Designing a minibinder against a Leptospira protein

The target is the dinitrogenase iron-molybdenum cofactor biosynthesis domain-containing protein from Leptospira.

Target sequence: MPILVTIRPRHKINTKELQLFIKTENLTNISISKFQILFFAIDQQKQILIPEDRKTPELICSIEKKIQPNVIIKCHVGPFTYTNLWSSIQIQSISFTTEDQIRHVISEADLDDVTVWL

Starting binder: DPWRYASKAEIEAKMEAAVAKFEARMRRRMAASGGGSPDEREPRVGFSIAELVRLYRRKLQRIIAEPWDDEDD

Modelled complex:
Amino acid sequence: MPILVTIRPRHKINTKELQLFIKTENLTNISISKFQILFFAIDQQKQILIPEDRKTPELICSIEKKIQPNVIIKCHVGPFTYTNLWSSIQIQSISFTTEDQIRHVISEADLDDVTVWL
Amino acid sequence: DPWRYASKAEIEAKMEAAVAKFEARMRRRMAASGGGSPDEREPRVGFSIAELVRLYRRKLQRIIAEPWDDEDD
Repeated sequence: MPILVTIRPRHKINTKELQLFIKTENLTNISISKFQILFFAIDQQKQILIPEDRKTPELICSIEKKIQPNVIIKCHVGPFTYTNLWSSIQIQSISFTTEDQIRHVISEADLDDVTVWL
Repeated sequence: DPWRYASKAEIEAKMEAAVAKFEARMRRRMAASGGGSPDEREPRVGFSIAELVRLYRRKLQRIIAEPWDDEDD
């Protein structure tokens, strides 16, 4: 388990507004960089929603700075407003680069191992 | 219309649910390994599930406790 990611969504009473508070810990013994996590907001009909003043659906957390072993970093995404109610938020991808310049993408099978929704 | 924040109790409940899910995943992986191929005679040695769960809980407690914010996000 190279990273631990907690995602804390915040919304207003209706689910037309959203922001995400994300903490990521580097659990490896080497530095990582270029951490990225990409989400979609999904409605009850399983349609991917696009924020009102955007053209694309992707909600992105990107951290460019180097993350030392055992360091927890924080990322805030949003706020977003949607025309329709979202019902769930899904992770599309998680990636990072290790100190040896190798890019790692967390497989779909491993997402549940590294992510916790709060 | 204010932003809704999860209460401390809600966060703790979600943490405990995550720990329970992690334990269930580890027990499934242990069971699959323990049921091993008939060709495999080598005993499996590793951390106990209880140790793995305790370490995972500690990591979650630490990351949840990390202050989000000194600065308003």

All structures here are modelled, so every effect on binding is a prediction rather than a measurement.

Step 1. What does L60Y/R62M/D73E do to the starting design? Result: predicted affinity falls sharply, and the binder sits differently. Its Leu60 rests against target Leu4 and Val116, while the larger, more polar Tyr60 finds no lasting partner. Met62 touches target Thr6 but cannot replace Arg62's salt bridge to Glu25 or its hydrogen bond to the Asn70 backbone. Tail position 73 has little contact either way, so the two edits in helix 2 are the likelier causes.

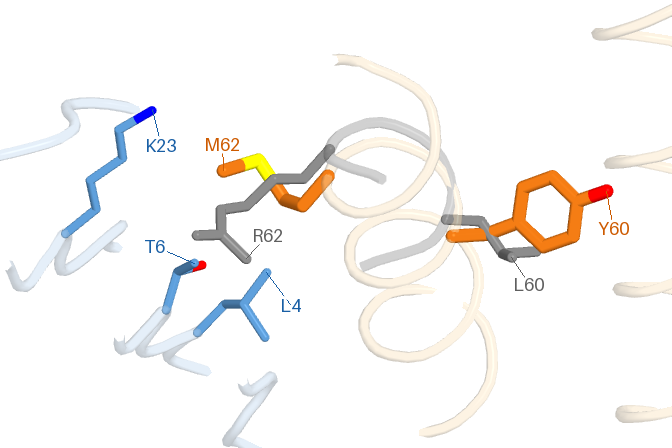
R62M/L60Y near target Leu4, Thr6 and Lys23, with the old binder laid onto the new pose, old side chains gray, new ones orange and target residues blue. In every panel, a dashed line is a polar contact in that particular model; only those that persist from model to model count as bonds in the text.

Step 2. How does W3R/R4Y/K14W fare? Result: it scores far below the start. In the binder's opening loop, Trp3 originally spreads its ring across target Arg10 to Lys12, Glu17 to Gln19, and Pro79. Arginine would bring positive charge to an already basic patch. However, the variant cannot be placed reliably, and the edits facing target His11 and Leu118 may also matter.

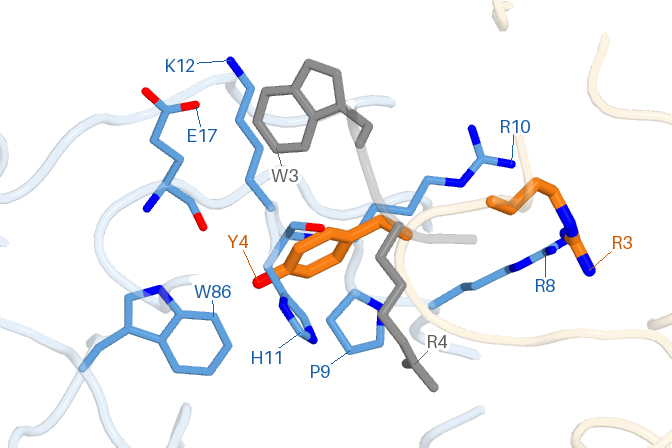
W3R/R4Y laid onto the earlier pose, near target Arg10, His11, Lys12 and Glu17.

Step 3. What follows from W3G/I64M/P67D? Result: this is expected to be a much weaker binder. Gly3 keeps none of the tryptophan's contacts, and neighbouring Arg4 loses its backbone hydrogen bond to target His11. Binder Met64 still meets target Leu118 but drops the backbone bond to Lys23, while Asp67 retains the one to Lys74. New salt bridges elsewhere apparently cannot make up for these losses.

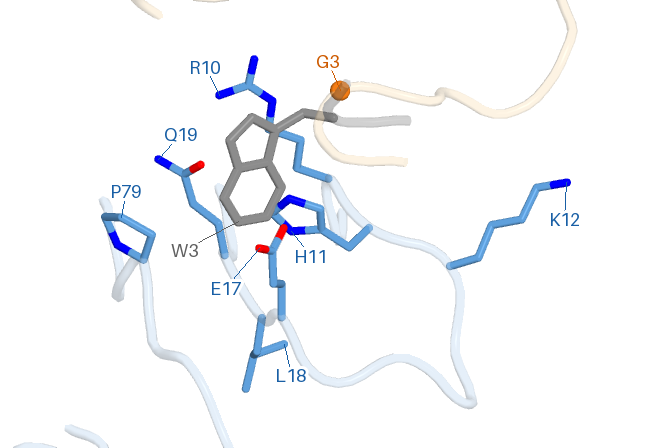
W3G among target Arg10 to Lys12, Glu17 to Gln19, and Pro79.

Step 4. What happens with W68Y/D73P in the binder's tail? Result: it scores about level with the start and is not kept. Tyr68 holds on to target Phe21, Lys23 and Lys74, though not Ile22 or Cys75, and Pro73 meets target His76. A smaller aromatic ring seems able to do most of Trp68's job.

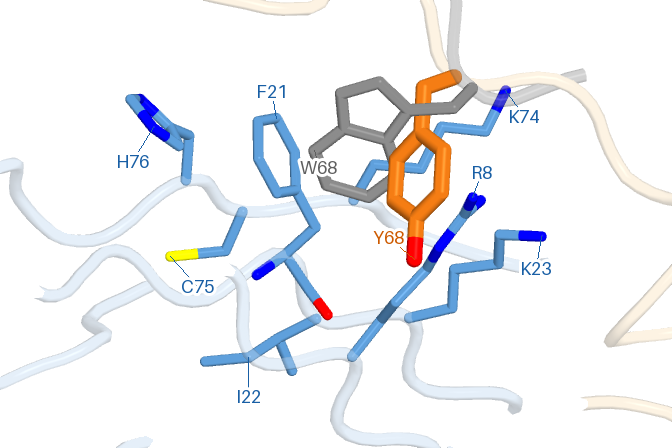
W68Y beside target Phe21 to Lys23 and Lys74 to His76.

Step 5. Where does R29V/I63T land? Result: it comes out far behind in the prediction, with no dependable placement. Binder Ile63 normally nestles among target Thr6, Lys23, Thr24 and Ile72, and the smaller, polar threonine probably fills that space poorly. Valine also cannot form Arg29's salt bridge to target Asp113, and this step does not separate the two effects.

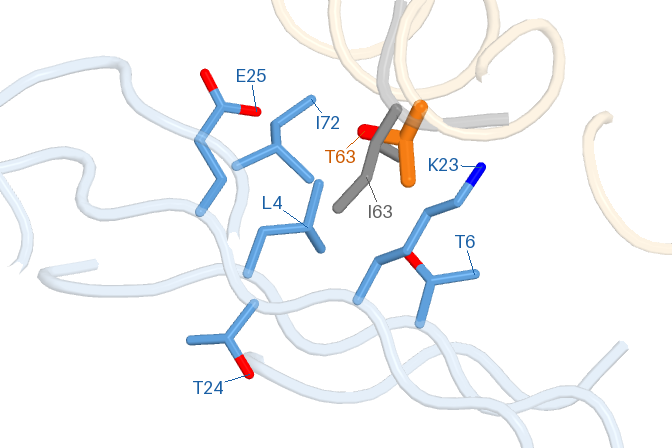
I63T among target Thr6, Lys23, Thr24 and Ile72.

Step 6. What is the effect of R4Y/R29M? Result: predicted affinity is essentially unchanged, and the start remains the best design so far. Binder Tyr4 keeps the bond to target His11, which runs between backbones. Met29 gives up the salt bridge to target Asp113 as binder Lys21 gains one to Asp112. Both arginines look replaceable, which points to the other edits in steps 2 and 5.

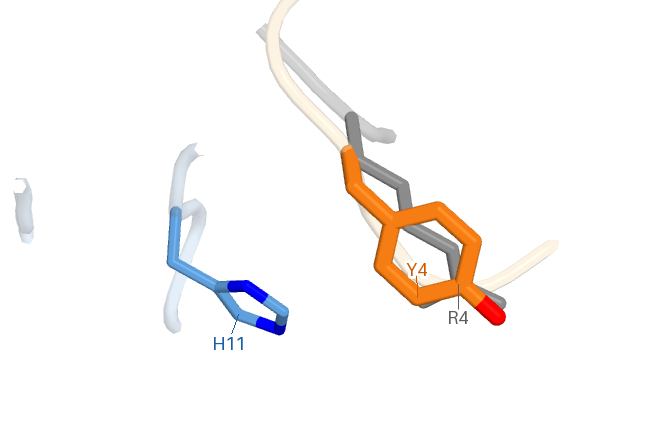
R4Y beside target His11.

Step 7. How does the design respond to W3S/A18V/R25S? Result: predicted affinity falls steeply, and no trustworthy complex emerges. Serine is too small to cover the surface under binder Trp3. In helix 1, the edits add bulk against target Val116 and remove the arginine that engages target Asp112 and Asp113. Any of the three could contribute.

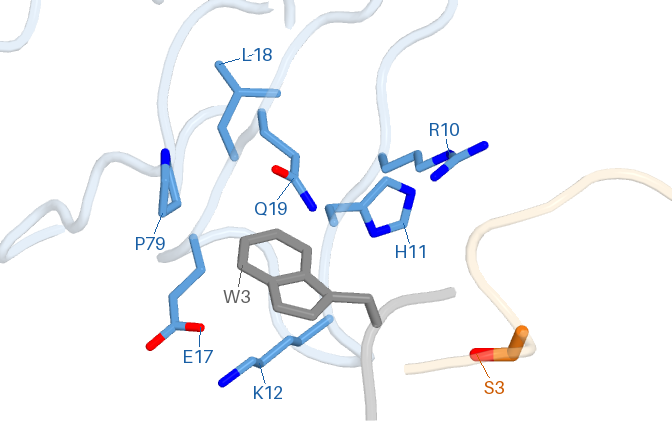
W3S laid onto the earlier pose, near target Arg10 to Lys12, Glu17 to Gln19, and Pro79.

Step 8. What about I64L/E66W, where helix 2 meets the tail? Result: the variant scores far below the start, and its position on the target is uncertain. Tryptophan lacks the charge with which binder Glu66 pairs with target Lys74. Leucine differs from Ile64 only in branching, but could still alter the fit against target Leu118.

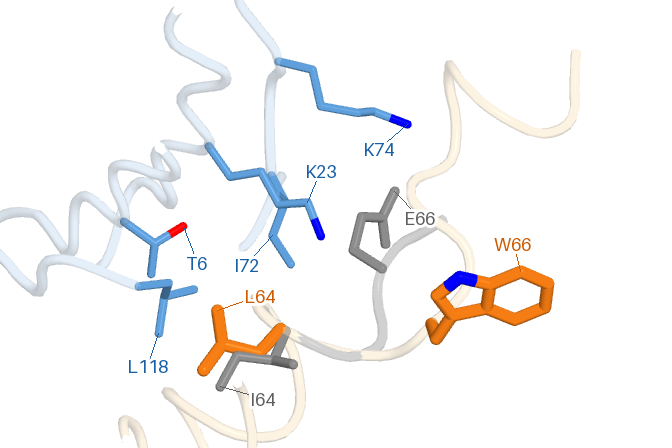
E66W/I64L laid onto the earlier pose, near target Lys23, Ile72, Lys74 and Leu118.

Step 9. What does A18R/L60M/R62Y bring? Result: a much weaker binder is expected. Binder Ala18 and Leu60 both lean on target Val116, a nonpolar spot that may not accommodate a long, charged arginine. Tyr62 also cannot form a salt bridge with target Glu25. Without a reliable model of this complex, these explanations remain tentative.

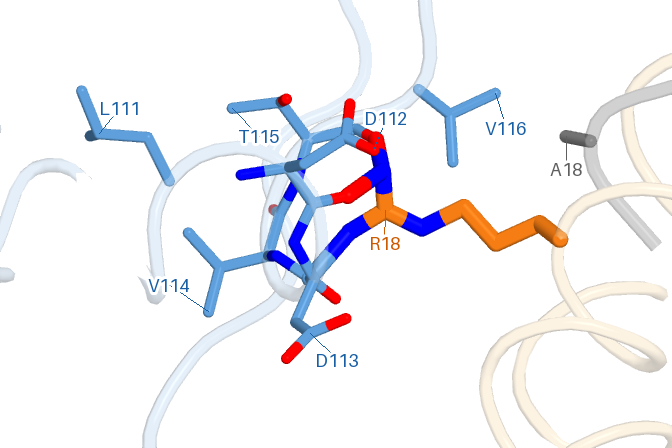
A18R beside target Leu111 to Val116.

Step 10. How does W3L/K59F compare with the start? Result: it comes out behind in the prediction. Binder Phe59 touches target Leu27 just as the lysine does. Leu3, though, makes no lasting contact, and the backbone bond between binder Arg4 and target His11 disappears again. Being hydrophobic seems insufficient at position 3, where a broad, flat ring may hold the loop in place.

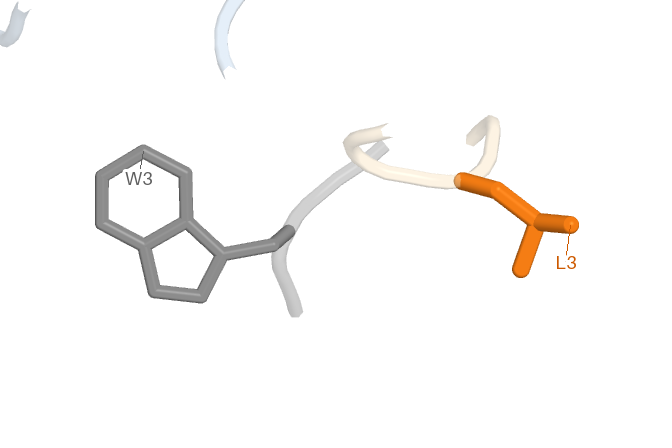
W3L, with the old binder laid onto the new pose and no target residue near enough to draw.

Step 11. What comes of R4V/Y5W in the opening loop? Result: predicted affinity rises, making this the best design so far, and both edits carry forward. Val4 preserves the backbone bond to target His11 and adds contact with Ile13. Trp5 gives up Tyr5's hydrogen bond to target Arg10 but still lies against it, and also reaches Arg8 and Phe21. Broader packing plausibly explains the gain, though neither edit is tested alone.

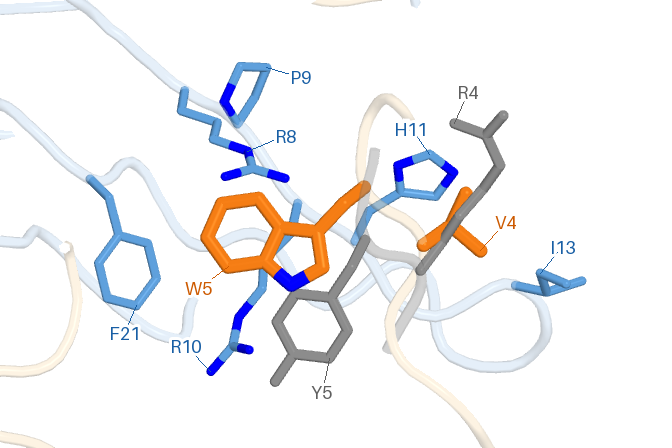
R4V/Y5W beside target Arg8, Arg10, His11, Ile13 and Phe21.

Step 12. What does D1Y/L60I/W68L do to this design? Result: it scores far below the best design so far. Binder Asp1, here hydrogen-bonded to target Asn14 and Thr15, becomes a tyrosine that touches only Ile13. Ile60 keeps target Val116 but loses Leu4, and Leu68 keeps target Lys23 but loses Phe21 and Ile22. Thinner contact at all three sites appears to outweigh new hydrogen bonds elsewhere.

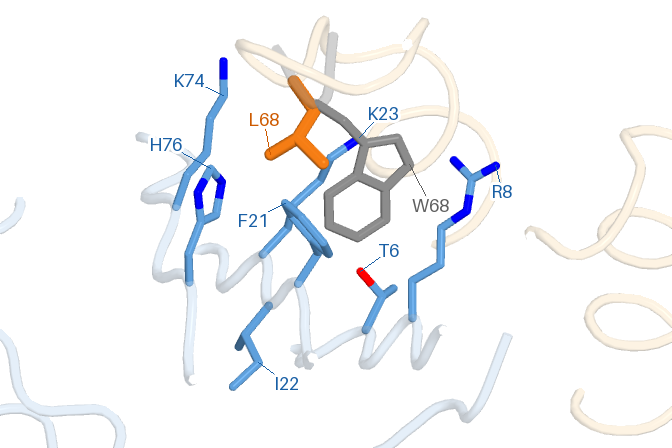
W68L near target Phe21, Ile22, Lys23 and Lys74.

Step 13. Where does W3L/V4A/I64D lead? Result: predicted affinity falls a long way, and the binder adopts another pose. Its Leu3 lies by target Pro9 and Trp86, away from the tryptophan's site, and Ala4 lacks the backbone bond to target His11. Asp64 loses Ile64's contacts with target Lys23 and Leu118, the latter an unlikely partner for a charged side chain.

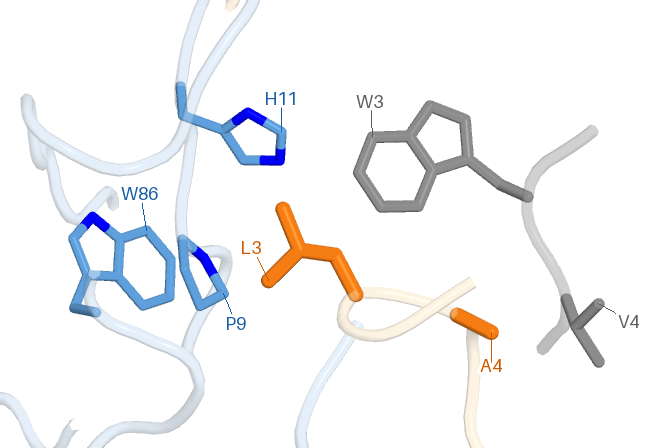
W3L/V4A near target Pro9, His11 and Trp86, with the old binder laid onto the new pose.

Step 14. How does F22Y/L55F/K59H turn out? Result: it comes out ahead in the prediction, and all three edits join the best design so far. In helix 2, Phe55 reaches target Leu27, whereas Leu55 has no regular partner. His59 keeps the lysine's contact with Leu27 and adds packing and a hydrogen bond to target Glu25. Tyr22 only grazes target Met1 and Asp113, so it may matter less, but the gain belongs to the set.

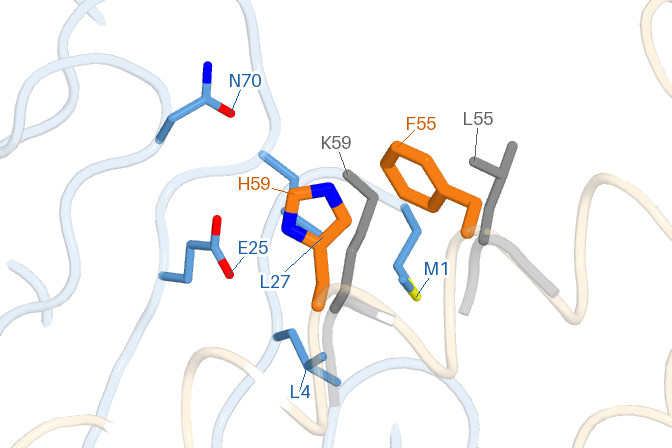
K59H/L55F near target Met1, Leu4, Glu25, Leu27 and Asn70.

Step 15. What happens with A18Y/H59W/E66Y? Result: the variant is expected to bind much more weakly. Binder Tyr18 gains packing and a hydrogen bond with target Trp117. However, Trp59 loses the bond to target Glu25, and nearby Phe55 leaves Leu27. Tyr66 preserves the glutamate's packing but not its salt bridge to target Lys74. Added ring surface seems a poor exchange for these polar pairings.

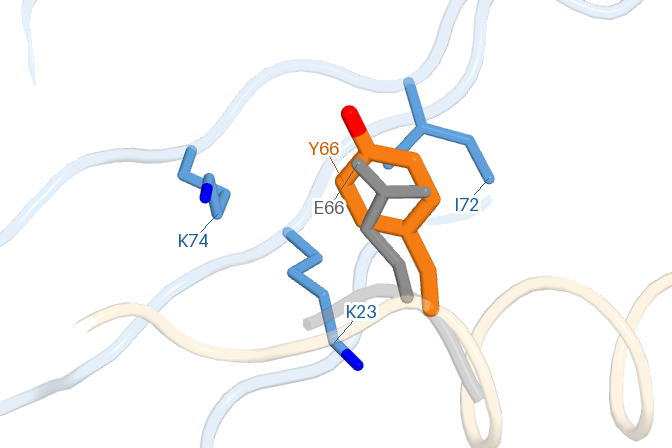
E66Y beside target Lys23, Ile72 and Lys74.

Step 16. What is the effect of A6S/D72E? Result: it scores on a par with the best design so far and is not adopted. Binder Ser6 keeps alanine's backbone bond to target Arg8 and adds hydrogen bonds to Arg8 and the Leu118 backbone, while tail position 72 remains without a steady partner. The contacts do not explain why the extra bonds bring no gain.

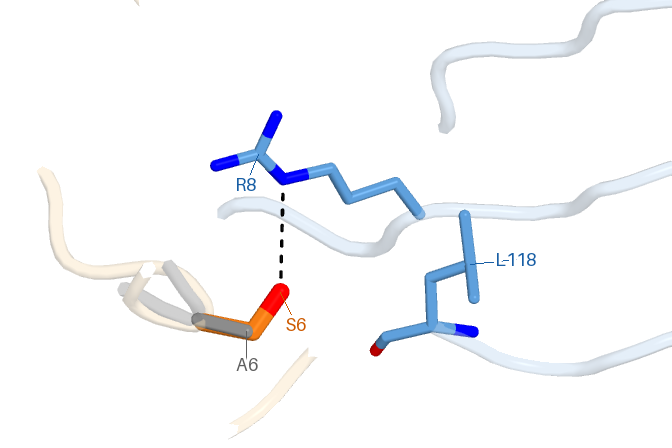
A6S beside target Arg8 and Leu118.

The best design overall comes from step 14. It carries R4V/Y5W/F22Y/L55F/K59H, has a confidently modelled interface and is expected to be a much stronger binder than the start.

Final binder: DPWVWASKAEIEAKMEAAVAKYEARMRRRMAASGGGSPDEREPRVGFSIAELVRFYRRHLQRIIAEPWDDEDD

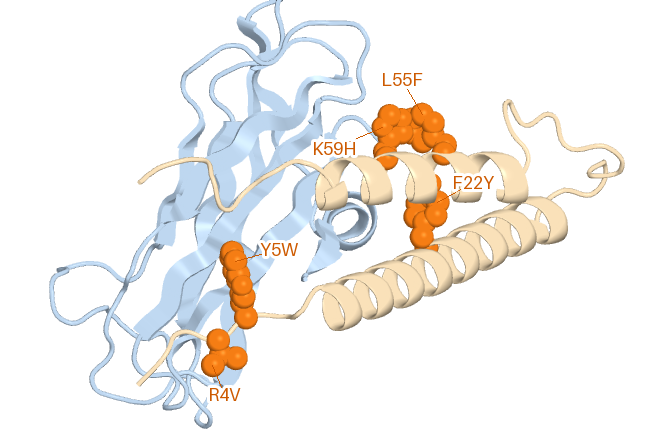
The whole final complex, with the target pale blue, the binder pale orange and side chains that differ from the start as orange spheres.

What does this target want from a binder? In the opening loop, the predictions favor tryptophan at position 3, spanning the target patch around Arg10, Lys12 and Pro79. Every variant that replaces it falls behind, though always alongside other edits. Position 4 bonds to target His11 through its backbone and accepts several side chains, with binder Val4 and Trp5 the best pairing tried.

Along the helices, the predictions favor nonpolar side chains of the right shape: Ala18 and Leu60 against target Val116, Ile63 by target Thr6 and Ile72, Ile64 against target Leu118, and Phe55 against target Leu27. Polar partners complete the fit, with Arg25 at target Asp112 and Asp113, His59 and Arg62 at target Glu25, and the tail's Glu66 at target Lys74. Binder position 68 appears to need an aromatic ring near target Phe21, while Arg29 looks dispensable.

The predictions argue against shrinking Trp3, putting polar or charged groups at the nonpolar sites, and trading the salt bridges at positions 62 and 66 for uncharged bulk. Because the edits all come in groups, each of these preferences remains an inference.